The target is a bacterial DUF4065 domain-containing protein.

Target sequence: MIISTTITQSLFYILKNTGTCDKLKLIKLLYLADKYHLIRYGRTILNDDYYAMEYGPVGTTVKDILSFDYPTNISKNEFEYLNKLIEKTGTYDYRAKNVDISLDMLSETDIEALDFIIKTFGDKESFELSEYTHKYPEWAQYEDLLKNGVTKRIHLRTEEFLSVLGDDDPIKMPDEHIDESRKILKSNTSYA

Starting minibinder sequence: MDKKKVREFVRIAKGRFNPGNKSIRDIAVEAYKEFSPEEREYLRRLMAPGIFEELEKAAEEEE

The two are predicted to dock like this:
């Protein structure tokens, strides 16, 4: 419920700012936003489970929500909230409904990540985004396995998202900052 | 200000702050109280508004 609410609000925010998007584009934009936020702040926005697939990394909860498939892939409450905010306008197309809602599951830094991804990647076509995400090491290391049919998907660990493409990567941070985020992910501080 | 400390708190505590579970609540409140005003403002930016409000309220009730 909390994860699905955050995902639905994130999708709504993207769609409100970019207009109609297809499923592949939304999946890639949210992956990039999670990567941005992890690198900068040491946590993802969505806390989704990610797999490397043929067209790039895929958050599986995002994929299930975008199916609009109640009750098979999402619960009644998840569908009702999703349907309140987002309209499926074609087989694979979506747009934000004209509703006024509180984005109460999105922090200021979550919005920062979404704004950055919208500005940087929001006007790109879904195929172009797919090819871009293929460049990141977390996907590229599995390219041969995915393309030759050895497997259809491979689980991605959150730590793998800390890679960047060098100086030209728009989500790049200094190596020192990325190392801090890596240490945060490995932290075993006993607060429980 | 130690931003790394705040980010670490958010990662560890975000799925564990539960005002109904006294042990988790007490740990989160204790950590929150040790943050400076600048660190608490950074924390506010990192947390969902509703969750931060609950943490703030819990810390006030411990006074």
């Amino acid at each position: 419920m909390i994860i699905s609410t955050t995902i639905t609000q994130s999708l709504f925010y993207i769609l409100k700012n970019t207009g109609t998007c297809d499923k592949l584009k939304l999946i890639k934009l949210l992956y990039l936003a999670d990567k941005y936020h992890l690198i900068r702040y040491g946590r993802t926005i969505l806390n989704d489970d990610y797999y490397a697939m043929e067209y790039g990394p895929v958050g599986t909860t995002v994929k299930d929500i975008l199916s609009f498939d109640y009750p098979t892939n999402i619960s009644k409450n998840e569908f009702e909230y999703l349907n309140k905010l987002i309209e499926k306008t074609g087989t694979y197309d979506y747009r934000a409904k004209n509703v006024d809602i509180s984005l109460d599951m999105l922090s200021e830094t979550d919005i920062e990540a979404l704004d950055f991804i919208i500005k940087t990647f929001g006007d790109k076509e879904s195929f172009e985004l797919s090819e871009y995400t293929h460049k990141y090491p977390e996907w590229a290391q599995y390219e041969d396995l995915l393309k030759n049919g050895v497997t259809k998907r491979i689980h991605l660990r959150t730590e793998e998202f800390l890679s960047v493409l060098g100086d030209d990567d728009p989500i790049k941070m200094p190596d020192e900052h990325i190392d801090e985020s890596r240490k945060i992910l490995k932290s075993n501080t006993s607060y429980a | 200000m130690d931003k790394k400390k705040v980010r670490e708190f958010v990662r560890i505590a975000k799925g564990r702050f539960n005002p109904g579970n006294k042990s988790i609540r007490d740990i989160a409140v204790e950590a929150y109280k040790e943050f400076s005003p600048e660190e608490r403002e950074y924390l506010r930016r990192l947390m969902a508004p509703g969750i931060f409000e609950e943490l703030e309220k819990a810390a006030e009730e411990e006074e």

All structures and outcomes here are computed predictions, untested by experiment.

## Variant 1: K4→R + P49→S

In the starting binder, our first parent, K4 of helix 1 rests against target I184, and P49 of helix 4 against target D104. Applied together, K4→R + P49→S yield a tighter predicted binder and are carried forward.

R4 keeps the I184 contact and takes over a salt bridge to target E180 from binder R7. S49 forms a backbone hydrogen bond with D104, plausibly because serine has the amide hydrogen that proline lacks. Either substitution could explain the gain.

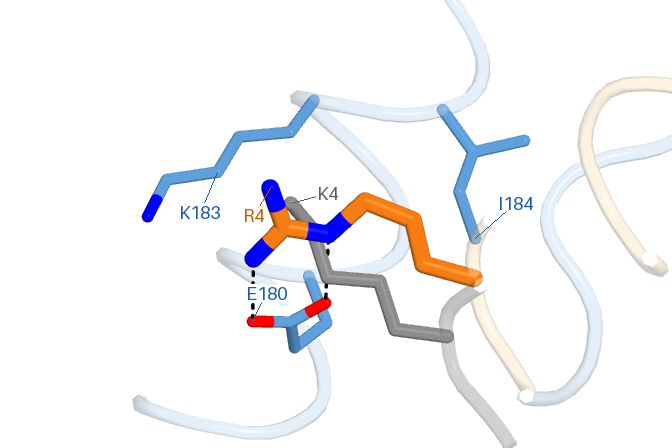
K4→R beside target E180, K183 and I184, with the old side chain gray, the new one orange and target residues blue. Here and below, any dashes link polar atoms that lie close in one sampled model; the discussion ignores those that don't recur across predictions.

## Variant 2: R44→I + M47→I

Binder R44, in helix 3, forms a salt bridge with target E108, while the loop residue M47 grazes target S107. The variant shows much poorer predicted binding and is discarded.

No reliable bound arrangement emerges. Isoleucine cannot pair with the E108 carboxylate, a likely cost, though branching at position 47 may also strain the loop.

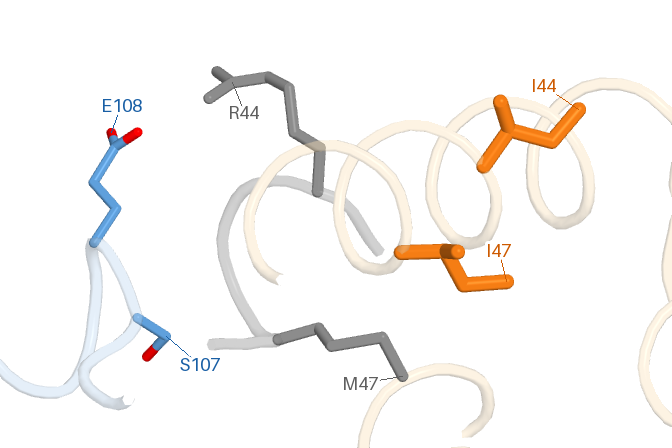
R44→I + M47→I overlaid on the parent's pose, near target S107 and E108.

## Variant 3: R7→E + L46→E

Binder R7 lies against target Y41 and I184. L46 contacts target Y41 and T109, and its backbone hydrogen-bonds to R43 and S107. The prediction for this pair is a major setback, so the parent stays.

The binding mode becomes uncertain. Both substitutions put carboxylates against partly nonpolar surfaces, where shedding water is costly, and E7 may also repel target E180.

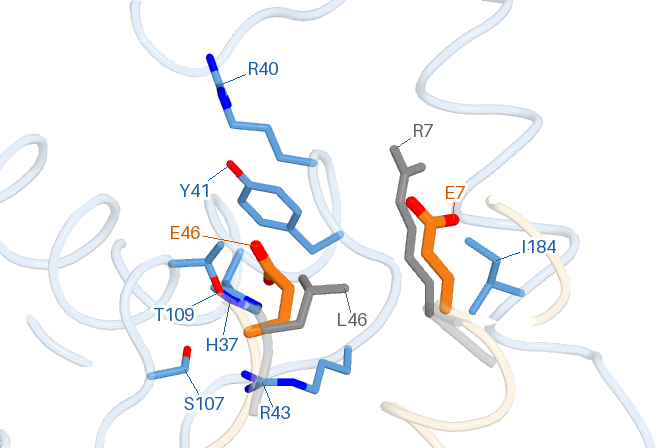
R7→E + L46→E overlaid on the parent's pose, near target Y41, R43, T109 and I184.

## Variant 4: R7→K + S49→D

Binder R7 again starts against target Y41 and I184, and S49 shares a backbone hydrogen bond with target D104. This mutant is classified as roughly neutral in predicted affinity and is not adopted.

K7 and D49 preserve those contacts, although binder R4 loses its bridge to E180. Lysine retains arginine's charge and aliphatic stem, and a backbone bond needs no particular side chain, which may explain the tolerance.

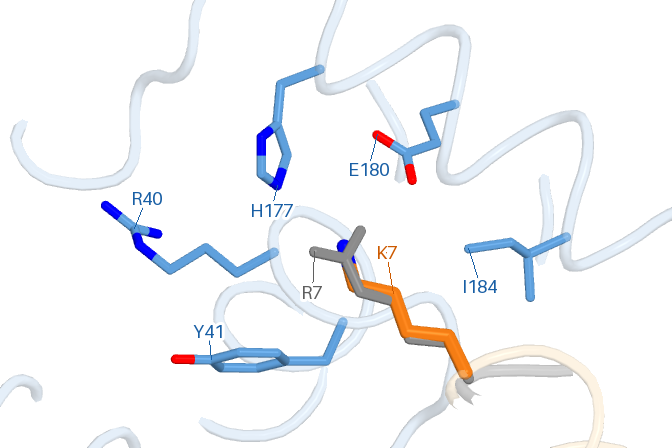
R7→K among target R40, Y41, E180 and I184.

## Variant 5: F9→V + A48→N

Binder F9 leans on target Y191, and A48, in the loop before helix 4, on target M105. What these substitutions produce is far weaker predicted binding, and both are dropped.

N48 still meets M105, but V9 has no stable partner, and binder E8 and R11 lose contacts around target I184. New salt bridges to target E180, D110 and E112 do not compensate. Valine is probably too short to replace the ring, and asparagine may suit methionine poorly.

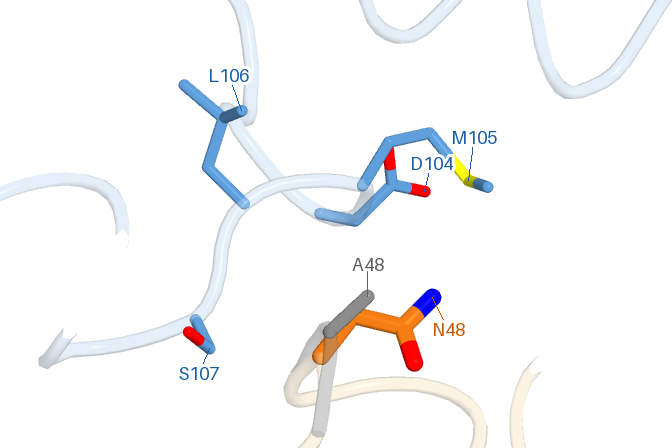
A48→N beside target D104, M105, L106 and S107.

## Variant 6: V10→K + A48→W

Binder V10 touches target R43, and A48 touches target M105. The two substitutions sharply reduce predicted affinity, leaving the parent in place.

The complex has no dependable geometry. Lysine brings a positive charge toward R43, and tryptophan may overfill the space used by alanine; either could be responsible.

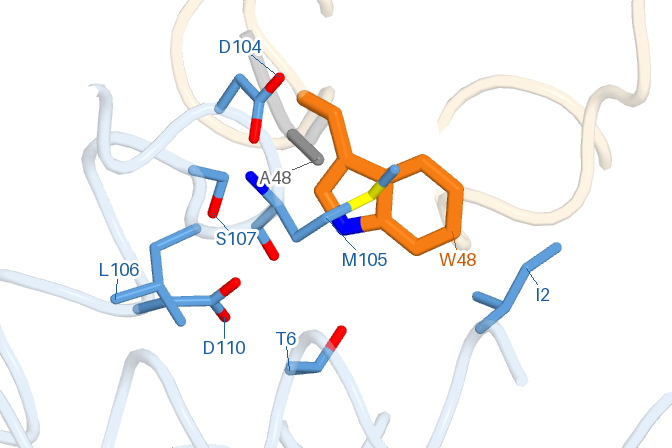
A48→W near target D104, M105, L106 and S107.

## Variant 7: G15→L + R44→H

The binder's loop residue G15 has no lasting target contact, whereas R44 pairs with target E108. These substitutions yield a much looser predicted binder and are rejected.

Its placement on the target is unresolved. Histidine is shorter than arginine and mostly uncharged, so, as with isoleucine, the salt bridge is probably lost. The loop may also need glycine's flexibility.

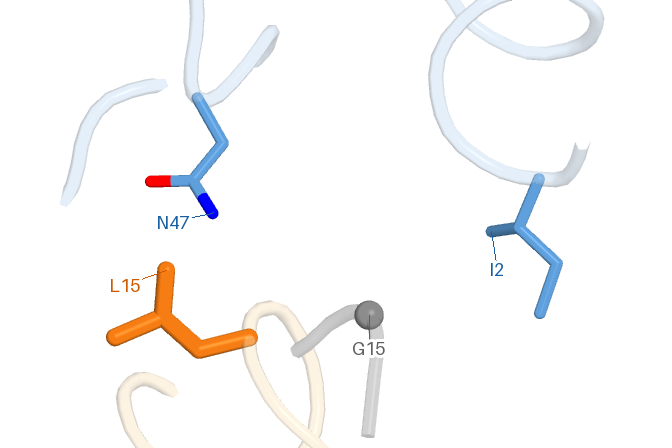
G15→L overlaid on the parent's pose, near target I2 and N47.

## Variant 8: E8→K + A48→S

Binder E8 sits against target I184 and S187, and A48 against target M105. The variant shows far poorer modelled binding and is set aside.

K8 hydrogen-bonds to S187 but leaves I184, while S48 touches M105 and L106. These modest shifts do not explain so large a loss. Charge reversal near target K183, or added polarity beside M105, may contribute.

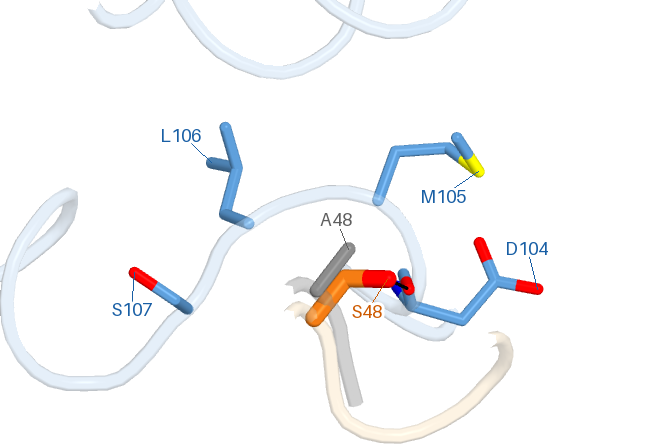
A48→S beside target D104, M105, L106 and S107.

## Variant 9: F9→I + A31→P

Binder F9 and A31, from helices 1 and 2, both meet target Y191. In summary, the pair is a large predicted setback and is not kept.

No convincing complex forms in the prediction. Isoleucine, like valine earlier, removes the aromatic ring, while proline is likely to disrupt helix 2.

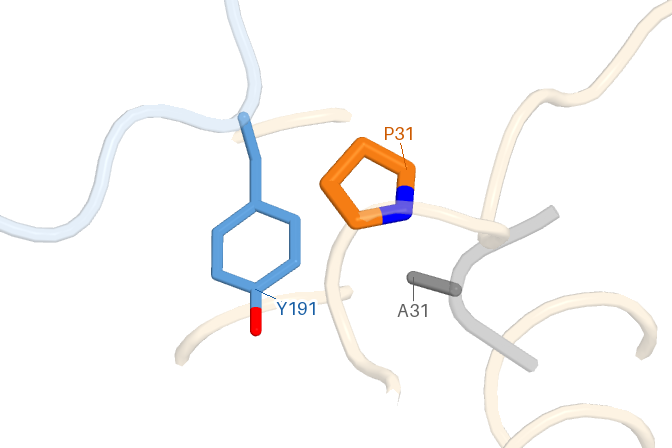
A31→P overlaid on the parent's pose, beside target Y191.

## Variant 10: A48→K + I51→T

Binder A48 and I51 both nestle against target M105. This mutant is classified as strongly affinity-reducing in the prediction, and the parent stands.

The binder finds no well-defined position. A charged lysine and a smaller, polar threonine probably make poor replacements for the nonpolar surface around the methionine.

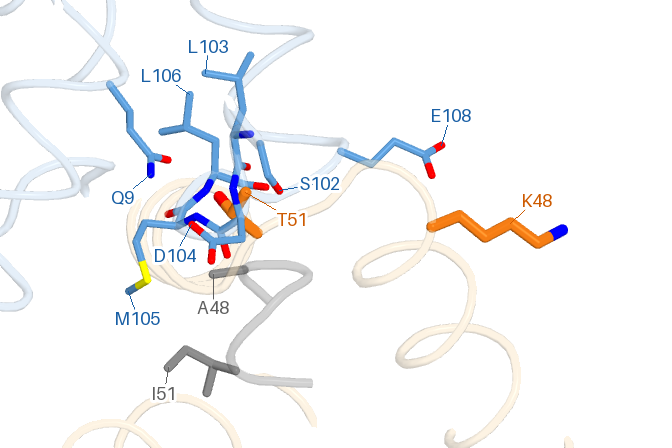
A48→K + I51→T overlaid on the parent's pose, around target D104, M105 and L106.

## Variant 11: A31→L + I51→L

Binder A31 contacts target Y191, and I51 contacts target M105. The substitutions produce weaker predicted binding and are discarded.

Both leucines keep the same partners, so the contacts offer little explanation. Extra bulk at 31 or altered branching at 51 may fit less well, even though both remain hydrophobic.

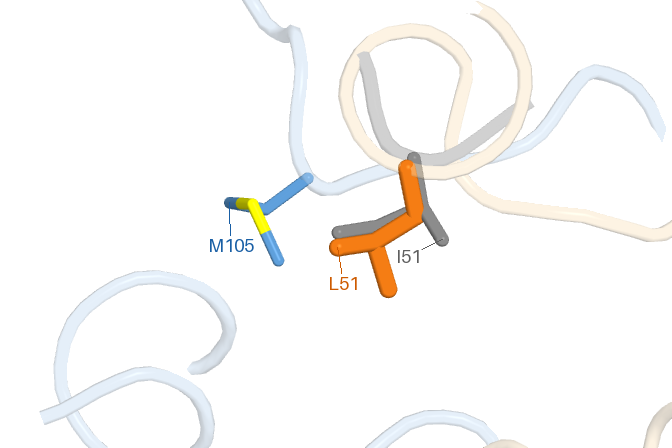
I51→L beside target M105.

## Variant 12: R11→F + L46→S

Binder R11 touches target R43 and hydrogen-bonds to the backbone of I184, L185 and S187. L46 rests on target Y41 and T109. Changing both greatly reduces predicted affinity, so neither change is retained.

F11 touches R43 and N188 but cannot make the side-chain hydrogen bonds. S46 keeps its backbone bonds yet loses the packing, and binder F9 separates from target Y191. The loss could reflect missing polar contacts at 11, missing nonpolar bulk at 46, or both.

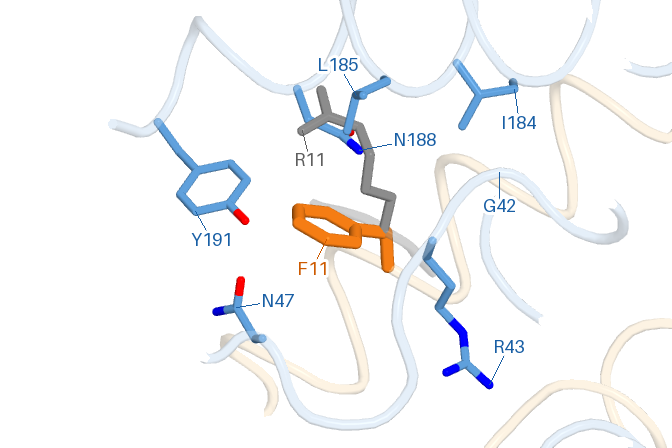
R11→F among target R43, I184, L185 and N188.

## Variant 13: R45→Y + S49→W

Binder R45 forms a salt bridge with target E108 and backbone hydrogen bonds with E108 and T109; S49 bonds to the backbone of target D104. The pair yields a far looser predicted binder and is rejected.

No trustworthy pose results. Tyrosine removes a charge partner for E108, and two large rings may obstruct the close approach that backbone bonds require.

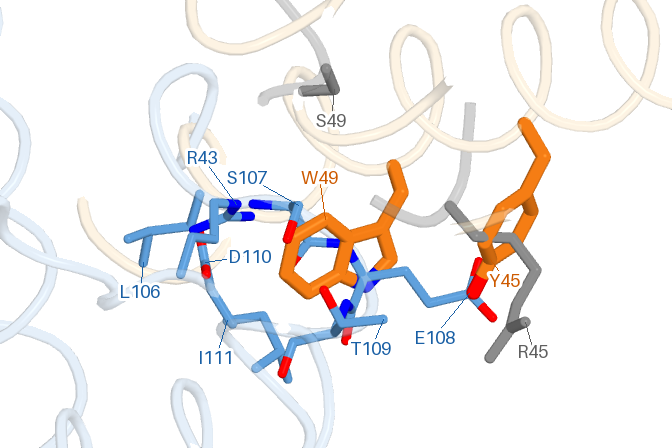
R45→Y + S49→W overlaid on the parent's pose, near target S107, E108 and T109.

## Variant 14: K14→G + I27→L

Binder K14 lies by the like-charged target R43 and hydrogen-bonds to the backbone of I45. Binder I27 contacts target Y191. The variant shows essentially unchanged predicted binding, and the parent is retained.

G14 makes no persistent contact, and L27 only brushes Y191. Relief of charge repulsion may offset the lost interactions, or these contacts may simply matter little.

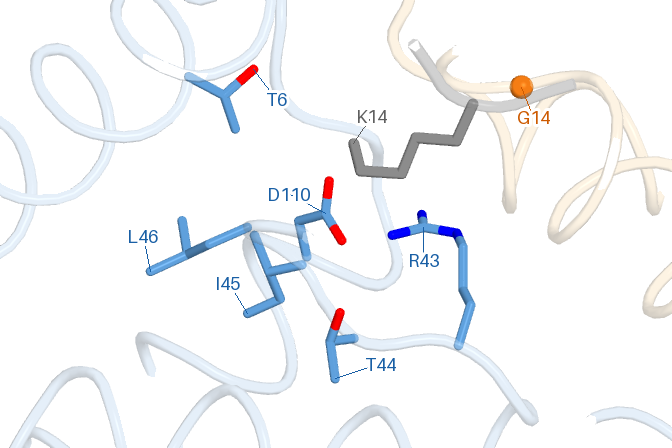
K14→G near target R43, T44 and I45.

## Variant 15: I12→Y + G50→K

Binder I12 rests against target T189 and Y191, and G50 forms a backbone hydrogen bond with target D104. The pair is a predicted improvement and joins the parent.

Y12 contacts Y191 but not T189. K50 preserves the backbone bond and adds contacts with D104 and M105, while binder R11 loses touch with R43 and its bond to S187. Aromatic packing and lysine's long stem could each help; their contributions cannot be separated.

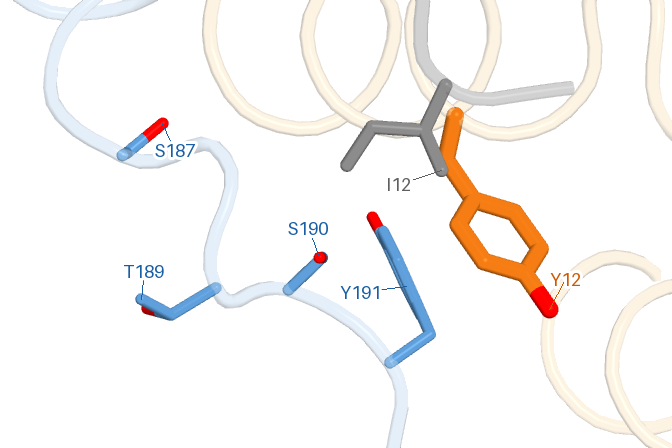
I12→Y near target S187, T189, S190 and Y191.

## Variant 16: K14→S + A48→P

Binder K14 contacts target R43, I45 and N47, and A48 adjoins target M105. This mutant is classified as about affinity-neutral in the prediction and is not carried forward.

S14 scarcely reaches R43, again suggesting that lysine is dispensable. P48 keeps the M105 contact. Unlike the other replacements at 48, proline is both compact and nonpolar, which may be why it is tolerated.

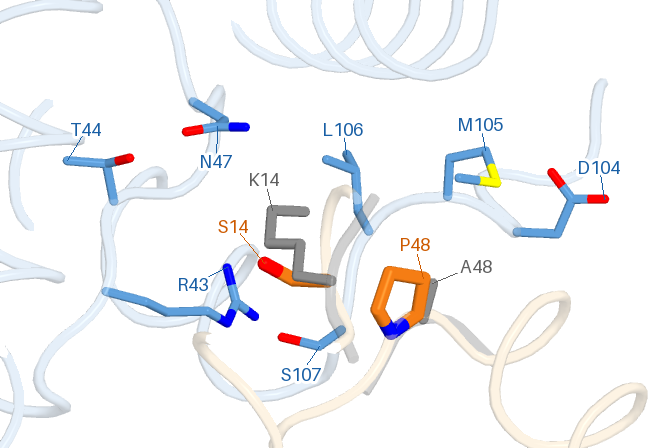
K14→S + A48→P near target R43, N47 and M105.

## Variant 17: R11→S + K14→M

Binder R11 now touches target I184 and L185 and hydrogen-bonds to the I184 backbone, while K14 remains beside target R43. The substitutions produce tighter predicted binding, and this variant becomes the parent.

S11 hydrogen-bonds to target N188 and the G42 backbone, and binder R16 gains a bond to N188. M14 lies against R43 without a repelling charge. Since the variants with glycine or serine at 14 were neutral, charge removal alone seems insufficient; methionine's packing or the new hydrogen bonds may supply the gain.

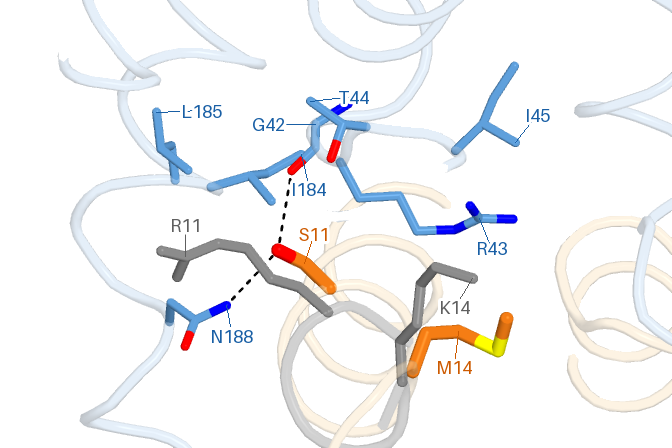
R11→S + K14→M among target G42, R43, I184 and N188.

## Variant 18: M47→F + S49→V

Binder M47 lightly touches target S107, and S49 bonds to the backbone of target D104. The substitutions severely reduce predicted affinity and are dropped.

The bound geometry is again uncertain. Methionine may have a structural role that its slight contact conceals, or branched valine may disturb a helix start that accepts serine and aspartate.

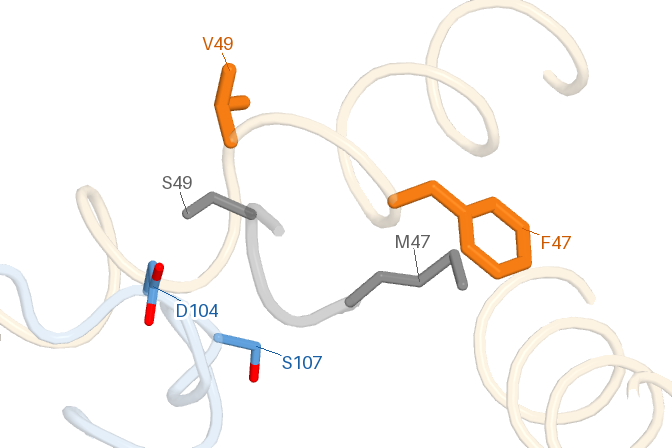
M47→F + S49→V overlaid on the parent's pose, near target D104 and S107.

## The resulting design

Variant 17 is the best overall, with a confidently modelled interface and far better predicted binding than the start. It carries K4→R + R11→S + I12→Y + K14→M + P49→S + G50→K.

Final sequence: MDKRKVREFVSYAMGRFNPGNKSIRDIAVEAYKEFSPEEREYLRRLMASKIFEELEKAAEEEE

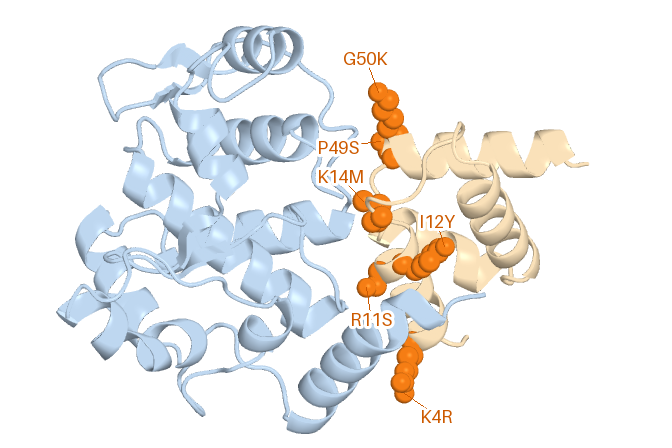
The final complex, with the target pale blue, the binder pale orange and side chains that differ from the start as orange spheres.

## What the target favors

Every variant changes two residues, so single-position preferences remain inferences. Along binder helix 1, the predictions favor long, basic side chains at 4 and 7 near target E180 and I184, glutamate retained at 8, and aromatic rings at 9 and 12 against target Y191, with a small alanine at 31. A small hydrogen-bonding residue suits 11, near target G42 and N188, and uncharged, nonpolar residues suit 10 and 14, beside target R43.

Across helices 3 and 4, they favor arginines at 44 and 45 for target E108, leucine at 46 and methionine at 47. Target M105 is best met by a compact nonpolar residue at 48, lysine's stem at 50 and isoleucine at 51. A small polar residue at 49 preserves the backbone bond to target D104.

The predictions argue against removing the charges facing E108, losing the ring at 9, placing carboxylates at 7 or 46, putting proline within helix 2, and introducing bulky or polar side chains at 48.